# Designing a nanobody against HypA

The starting design is a 126-residue nanobody modelled against the hydrogenase maturation factor HypA from Lachnospiraceae, with its CDR3 loop lying along one of the target's strands.

Target sequence: MHEMSYIMRLAKMAIDTATSNNAKSVESVSIQVGEMTGLIPEYLKRYYPKAVQGTILEGSMLQIEYLPVLVRCRNCSCEYHPDRSNEYLCPSCHGSGSDLLKGREFLIKNIVIND

Starting design: EVQLVESGGGLVQPGGSLRLSCAASGRTISTISMAWYRQAPGKGRELVAGILFNGITDYADSVKGRFTISRDNAKNTLYLQMNSLRPEDTAVYYCAAIGRKGEIPLIFSEDEFDYWGQGTLVTVSS

Structure prediction before any mutation:
Amino acid sequence: MHEMSYIMRLAKMAIDTATSNNAKSVESVSIQVGEMTGLIPEYLKRYYPKAVQGTILEGSMLQIEYLPVLVRCRNCSCEYHPDRSNEYLCPSCHGSGSDLLKGREFLIKNIVIND
Amino acid sequence: EVQLVESGGGLVQPGGSLRLSCAASGRTISTISMAWYRQAPGKGRELVAGILFNGITDYADSVKGRFTISRDNAKNTLYLQMNSLRPEDTAVYYCAAIGRKGEIPLIFSEDEFDYWGQGTLVTVSS
Repeated sequence: MHEMSYIMRLAKMAIDTATSNNAKSVESVSIQVGEMTGLIPEYLKRYYPKAVQGTILEGSMLQIEYLPVLVRCRNCSCEYHPDRSNEYLCPSCHGSGSDLLKGREFLIKNIVIND
Repeated sequence: EVQLVESGGGLVQPGGSLRLSCAASGRTISTISMAWYRQAPGKGRELVAGILFNGITDYADSVKGRFTISRDNAKNTLYLQMNSLRPEDTAVYYCAAIGRKGEIPLIFSEDEFDYWGQGTLVTVSS
């Protein structure tokens, strides 16, 4: 399951951060997950306890901020969520050119430690 | 509780320099993450520069090589040295700090910072 491999990489980064800060334990790991990653938050949460068993992260809570795709129209600067209902076009000017603002994230926002 | 007071803003000509100060009280700044944000009229607030608890810094692309974030732990003060100022640097500049004990931010997202100063205005115009 590709969610497990992503969780393992994320766990490694969180362990390194906690260890560098002399944590006795970790209370939570908060992450951002973009819609374009294809990762499913429920699967990430399901696999997380297994992935962190036996580590400093054991017993910690995984908190996920899911980020839908958000783009900015190149023509009028309107920020919108493209989907099938708007034919992926700007709702203000119907322009097709856009710049991605959100939706590709897979990163740690923070960890909360106990020292 | 952290209290932040900015100073050092003003009117300056293009190419000039300013040094902003953010005096902190309530916590020792050497152990927390802090940042400078700015907001131009009619625009959203954006990250200018940040310094993590461990001293790692990051800068917005638009200010790299011109601005330097630093802190003086003895004075419990965060600084932003702004050189080669341009009209597009005109904004209200805000000092920000993390709020939760034990929280270690790994990004400079605005929502990671709970304590904000009142802002200091920088105007760059000829």

Numbering is sequential along each chain, not by an antibody scheme. Binder G102, I104 and L106 form backbone hydrogen bonds with target I113, I111 and K109, respectively, while binder D111 and E112 form salt bridges with that same lysine. All structures are predicted, and every effect is computed from them rather than measured.

## 1. I104Q

Is the nanobody predicted to bind better with I104Q? No, far worse. Binder I104 rests against target N21, I111 and I113, between helix and strand. The mutant cannot be placed reliably, so its contacts are unknown, but a polar amide probably suits this largely hydrophobic site poorly.

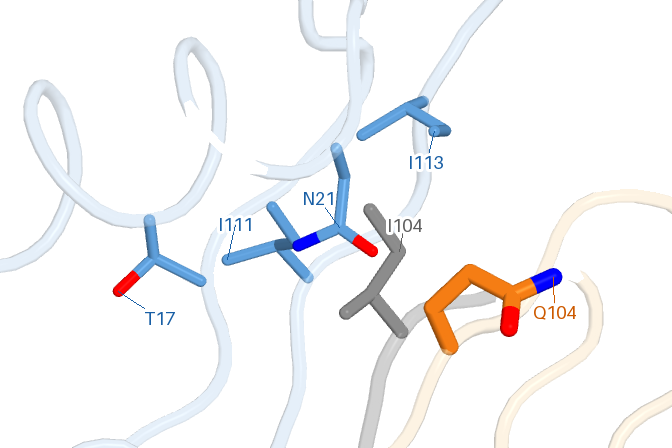
I104Q near target T17, N21, I111 and I113, with the old side chain gray, the new one orange and target residues blue. Each close-up shows one of several predicted models, with close polar atoms joined by dashes; the description keeps to bonds found in a majority of the models.

## 2. I104H

If only improved binders are worth making, does I104H qualify? It doesn't; predicted binding goes down. Histidine keeps the backbone bond to target I111 and contact with I113, but loses packing against N21 and I111. Its flat, polar ring seems a poorer fit than isoleucine.

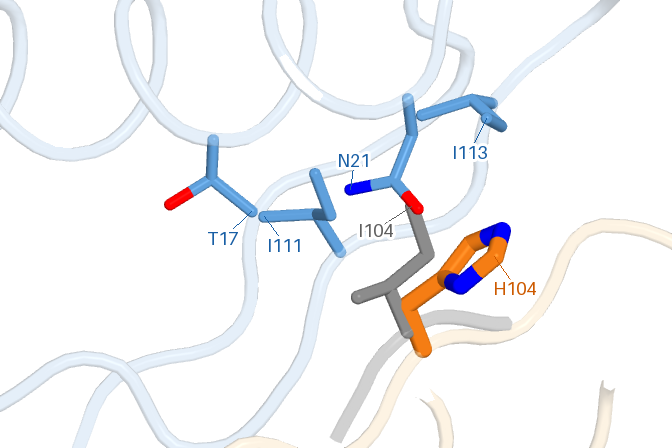
I104H near target T17, N21, I111 and I113.

## 3. E112L

Is predicted binding increased, decreased or unchanged by E112L? Increased. Leucine gives up the salt bridge to target K109 and the hydrogen bond to N110, yet still lies against both, suggesting that nonpolar packing suffices here.

Other shifts may contribute: binder R100 gains a salt bridge to target E27, binder N54 hydrogen-bonds to target N21, and binder F53 moves from target N21 to I113. This mutant becomes the parent sequence.

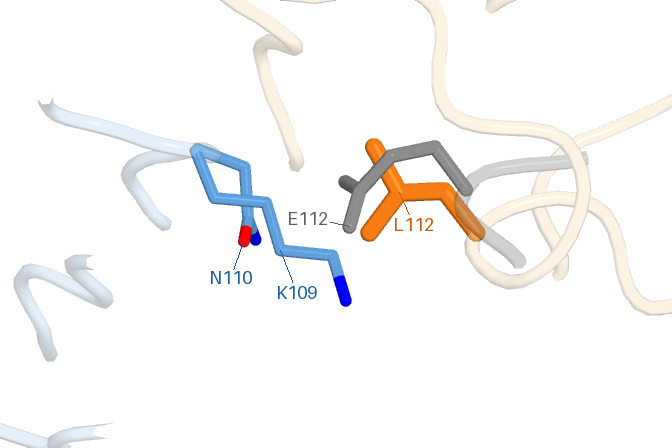
E112L beside target K109 and N110.

## 4. T28S, I56S and E103L

Does the mutant with T28S, I56S and E103L outperform the parent sequence? Yes, it is predicted to bind better, and all three substitutions carry forward. Binder L103 keeps glutamate's packing against target N110 and V112 without its hydrogen bond to N110. Neither serine, in CDR1 or CDR2, makes a lasting contact, though binder I56 grazes target N21 before the change. Leucine plausibly suits the target's valine, but its contribution is not isolated.

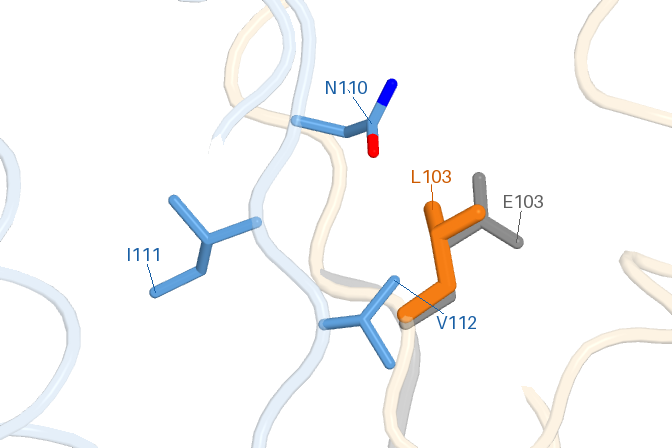
E103L beside target N110, I111 and V112.

## 5. G102V and I104W

Do G102V and I104W weaken predicted binding? Yes, greatly. Binder position 102 trades its backbone bond with target I113 for packing against N110, while tryptophan leaves isoleucine's site for target M13 and T17. Binder K101 now pairs with target I113, and binder L103 loses its packing. The added bulk appears to push the loop out of register, though neither substitution can be blamed alone.

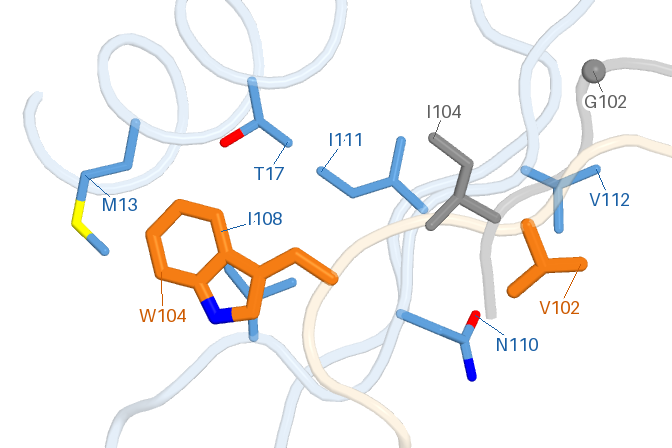
G102V and I104W, with the old binder overlaid on the new pose, near target M13, T17, I108 and N110.

## 6. I107W

Does I107W improve recognition of the target? No, predicted recognition worsens. Tryptophan keeps contact with target L107 and K109 and reaches Q32 and I108. However, the parent sequence's backbone bond from this position to target K109 disappears, as does binder L112's packing on that lysine. These losses may outweigh the wider contact.

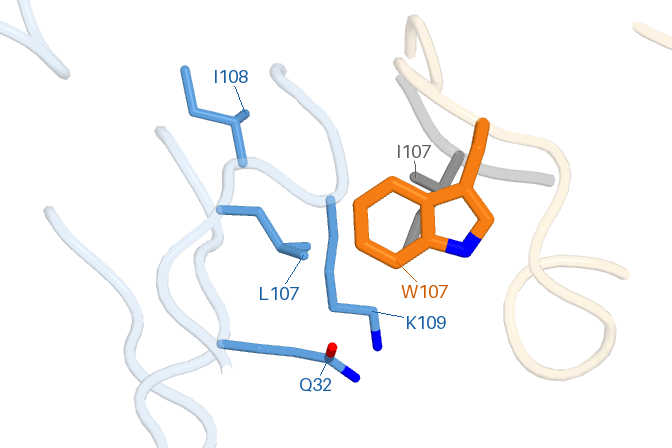
I107W among target Q32, L107, I108 and K109.

## 7. D111G

Is the nanobody expected to bind better with D111G? No, worse. Glycine removes a negative charge near target E65, but also the salt bridge to target K109, and binder L112 loses its hold on that lysine. The bridge may be worth more than the repulsion costs, and glycine may also loosen the loop.

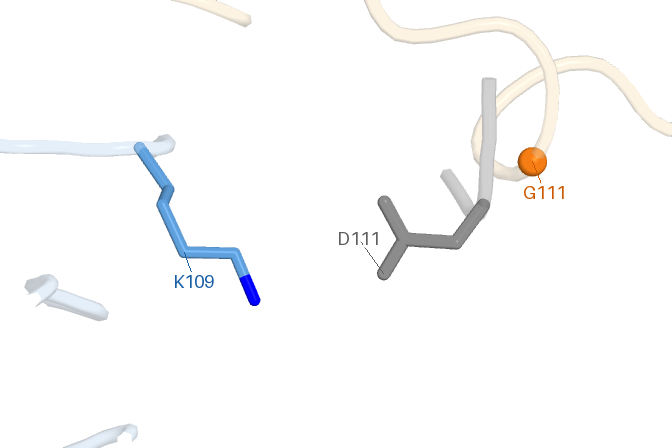
D111G beside target K109.

## 8. R100L and L112F

On a budget reserved for improvements, does R100L with L112F qualify? It doesn't; computed binding falls. Binder position 100 loses its salt bridge to target E27 and now only brushes V112. Phenylalanine covers target K109 and N110 as leucine does, so the lost bridge is the likelier cause, although the two effects are not separated.

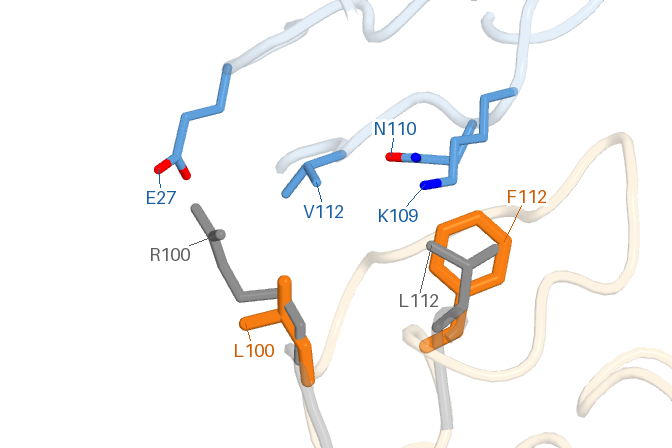
R100L and L112F with target E27, K109, N110 and V112.

## 9. I104M

Does I104M raise predicted binding, lower it or leave it unchanged? It lowers it. Methionine retains the packing against target N21, I111 and I113 and the backbone bond, so the contacts do not explain the drop. Isoleucine's branched, less flexible shape may matter.

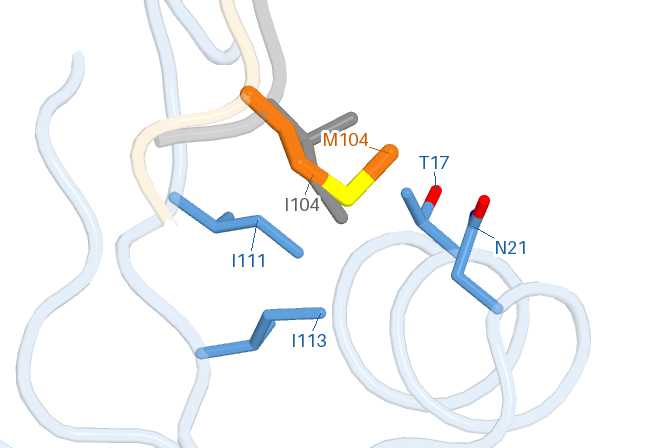
I104M near target T17, N21, I111 and I113.

## 10. G102K and D111Q

Is it fair to say that G102K with D111Q outperforms the parent sequence? No, it is predicted to underperform by a wide margin. Lysine keeps the backbone bond to target I113 and adds packing there. Glutamine loses the salt bridge to target K109, and binder L112 slips off that residue. This echoes D111G, though replacing binder G102 may carry its own cost.

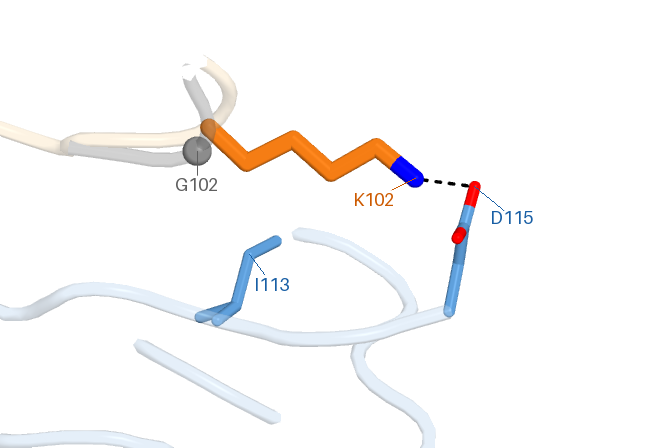
G102K beside target I113 and D115.

## 11. L112S

Does L112S weaken modelled binding? Yes, it does. Serine scarcely reaches target K109 and N110, where leucine sits against both. This suggests that leucine's advantage over glutamate involves its nonpolar bulk as well as any effect of removing the charge.

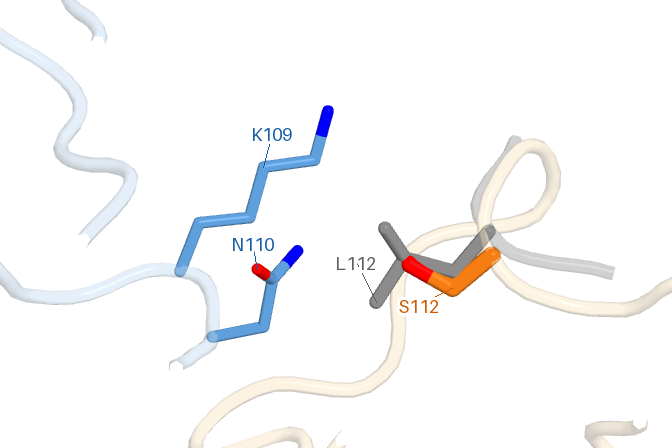
L112S beside target K109 and N110.

## 12. R100K, L103G and L106W

Do R100K, L103G and L106W confer better recognition? No, predicted recognition worsens sharply. The salt bridge to target E27 is lost, and glycine gives up most of leucine's contact with target N110 and V112. Tryptophan stays against target T17 and I108 but exchanges N110 for M13. Hydrogen bonds from binder N54 and I107 also vanish, so the damage may have several sources.

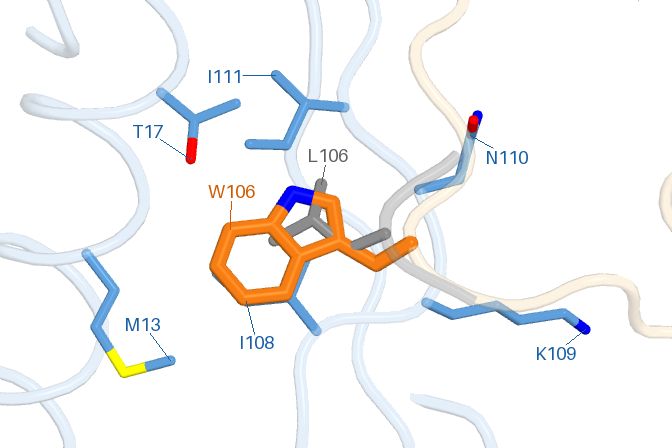
L106W near target M13, T17, I108, K109 and N110.

## 13. P105Q and L106E

Is binding predicted to be better with P105Q and L106E? No, much worse. Binder position 105 only skims target K109 and N110 either way. Glutamate keeps the backbone bond and contact with target I108, but replaces packing against T17 and N110 with a hydrogen bond to T17. Binder N54 and R100 lose contacts too. Placing a charge in leucine's partly nonpolar site is a plausible cause.

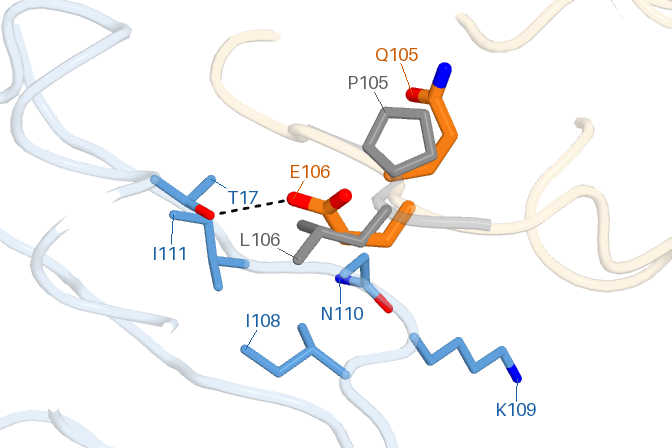
P105Q and L106E near target T17, I108, K109 and N110.

## 14. F53P and K101P

If only gains justify the expense, does F53P with K101P qualify? It qualifies; predicted binding goes up, and this mutant becomes the parent sequence. Binder position 53 has no stable contact just before or after the change, and position 101 still only grazes target V112. Binder N54 gains a hydrogen bond to the backbone of target S20, and binder D111 no longer sits close to target E65. One or both prolines may steady a favorable loop shape.

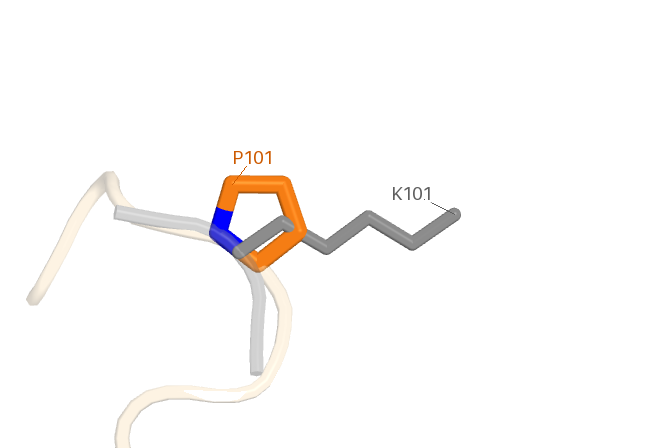
K101P, with no target residue close enough to be drawn.

## 15. R100K

With R100K alone, is expected binding increased, decreased or unchanged? Essentially unchanged, so the parent sequence stays. Lysine preserves both the salt bridge to target E27 and the packing against V112. Either positive residue seems to serve, which hints that L103G or L106W drives the decline in mutant 12, although its parent sequence differs.

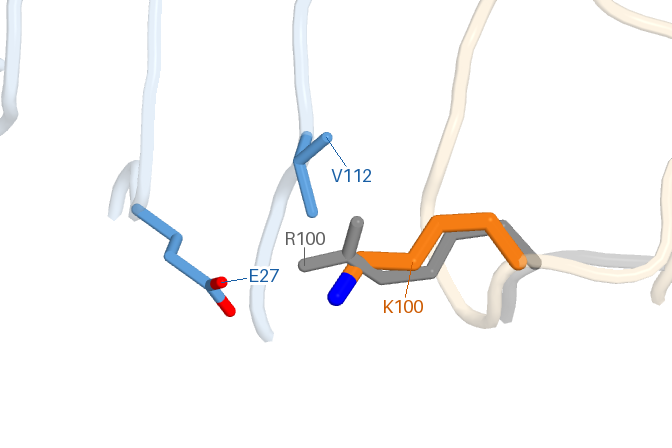
R100K beside target E27 and V112.

## 16. P53A and N54S

Does the mutant with P53A and N54S outperform the parent sequence? No, predicted performance is on par, and neither substitution is kept. Alanine, like proline, makes no lasting contact. Serine loses the hydrogen bonds to target S20 and N21, and binder L106 loses contact with target T17, so these interactions appear dispensable here.

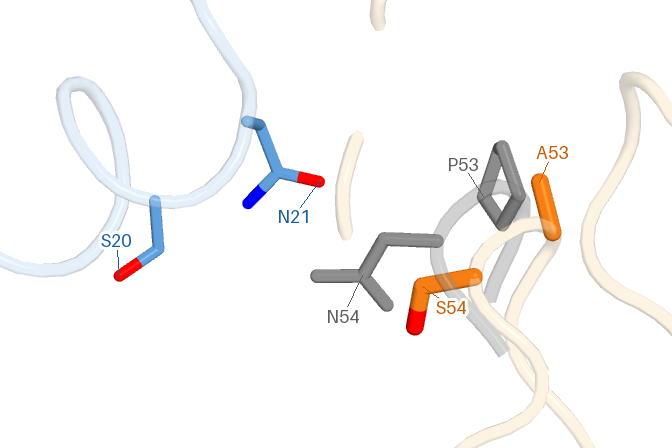
P53A and N54S near target S20 and N21.

## What does HypA want from a binder?

The best design is mutant 14, which carries T28S, F53P, I56S, K101P, E103L and E112L. Its interface is confidently modelled, and it is predicted to bind far better than the starting design.

Final design: EVQLVESGGGLVQPGGSLRLSCAASGRSISTISMAWYRQAPGKGRELVAGILPNGSTDYADSVKGRFTISRDNAKNTLYLQMNSLRPEDTAVYYCAAIGRPGLIPLIFSEDLFDYWGQGTLVTVSS

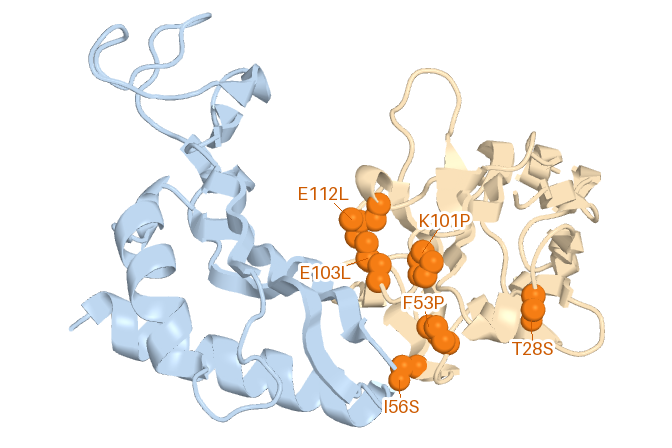
The final complex, with the target pale blue, the binder pale orange and side chains that differ from the start as orange spheres.

The predictions favor a CDR3 that pairs with the target strand from K109 to I113 through the backbones of binder G102, I104, L106 and I107. Aliphatic side chains suit this interface: isoleucine at binder positions 104 and 107, and leucine at 103, 106 and 112. The evidence is most direct at 104, 107 and 112, which are each changed alone.

They also favor two charge pairs: binder D111 with target K109, and arginine or lysine at binder position 100 with target E27. Proline at binder position 101 may help shape the loop, while the CDR2 hydrogen bonds seem optional.

The predictions argue against polar replacements for the binder's packing residues, tryptophans along the paired strand, and the loss of either remaining salt bridge. Binder G102 is best left alone too, although its replacements appear only alongside other substitutions.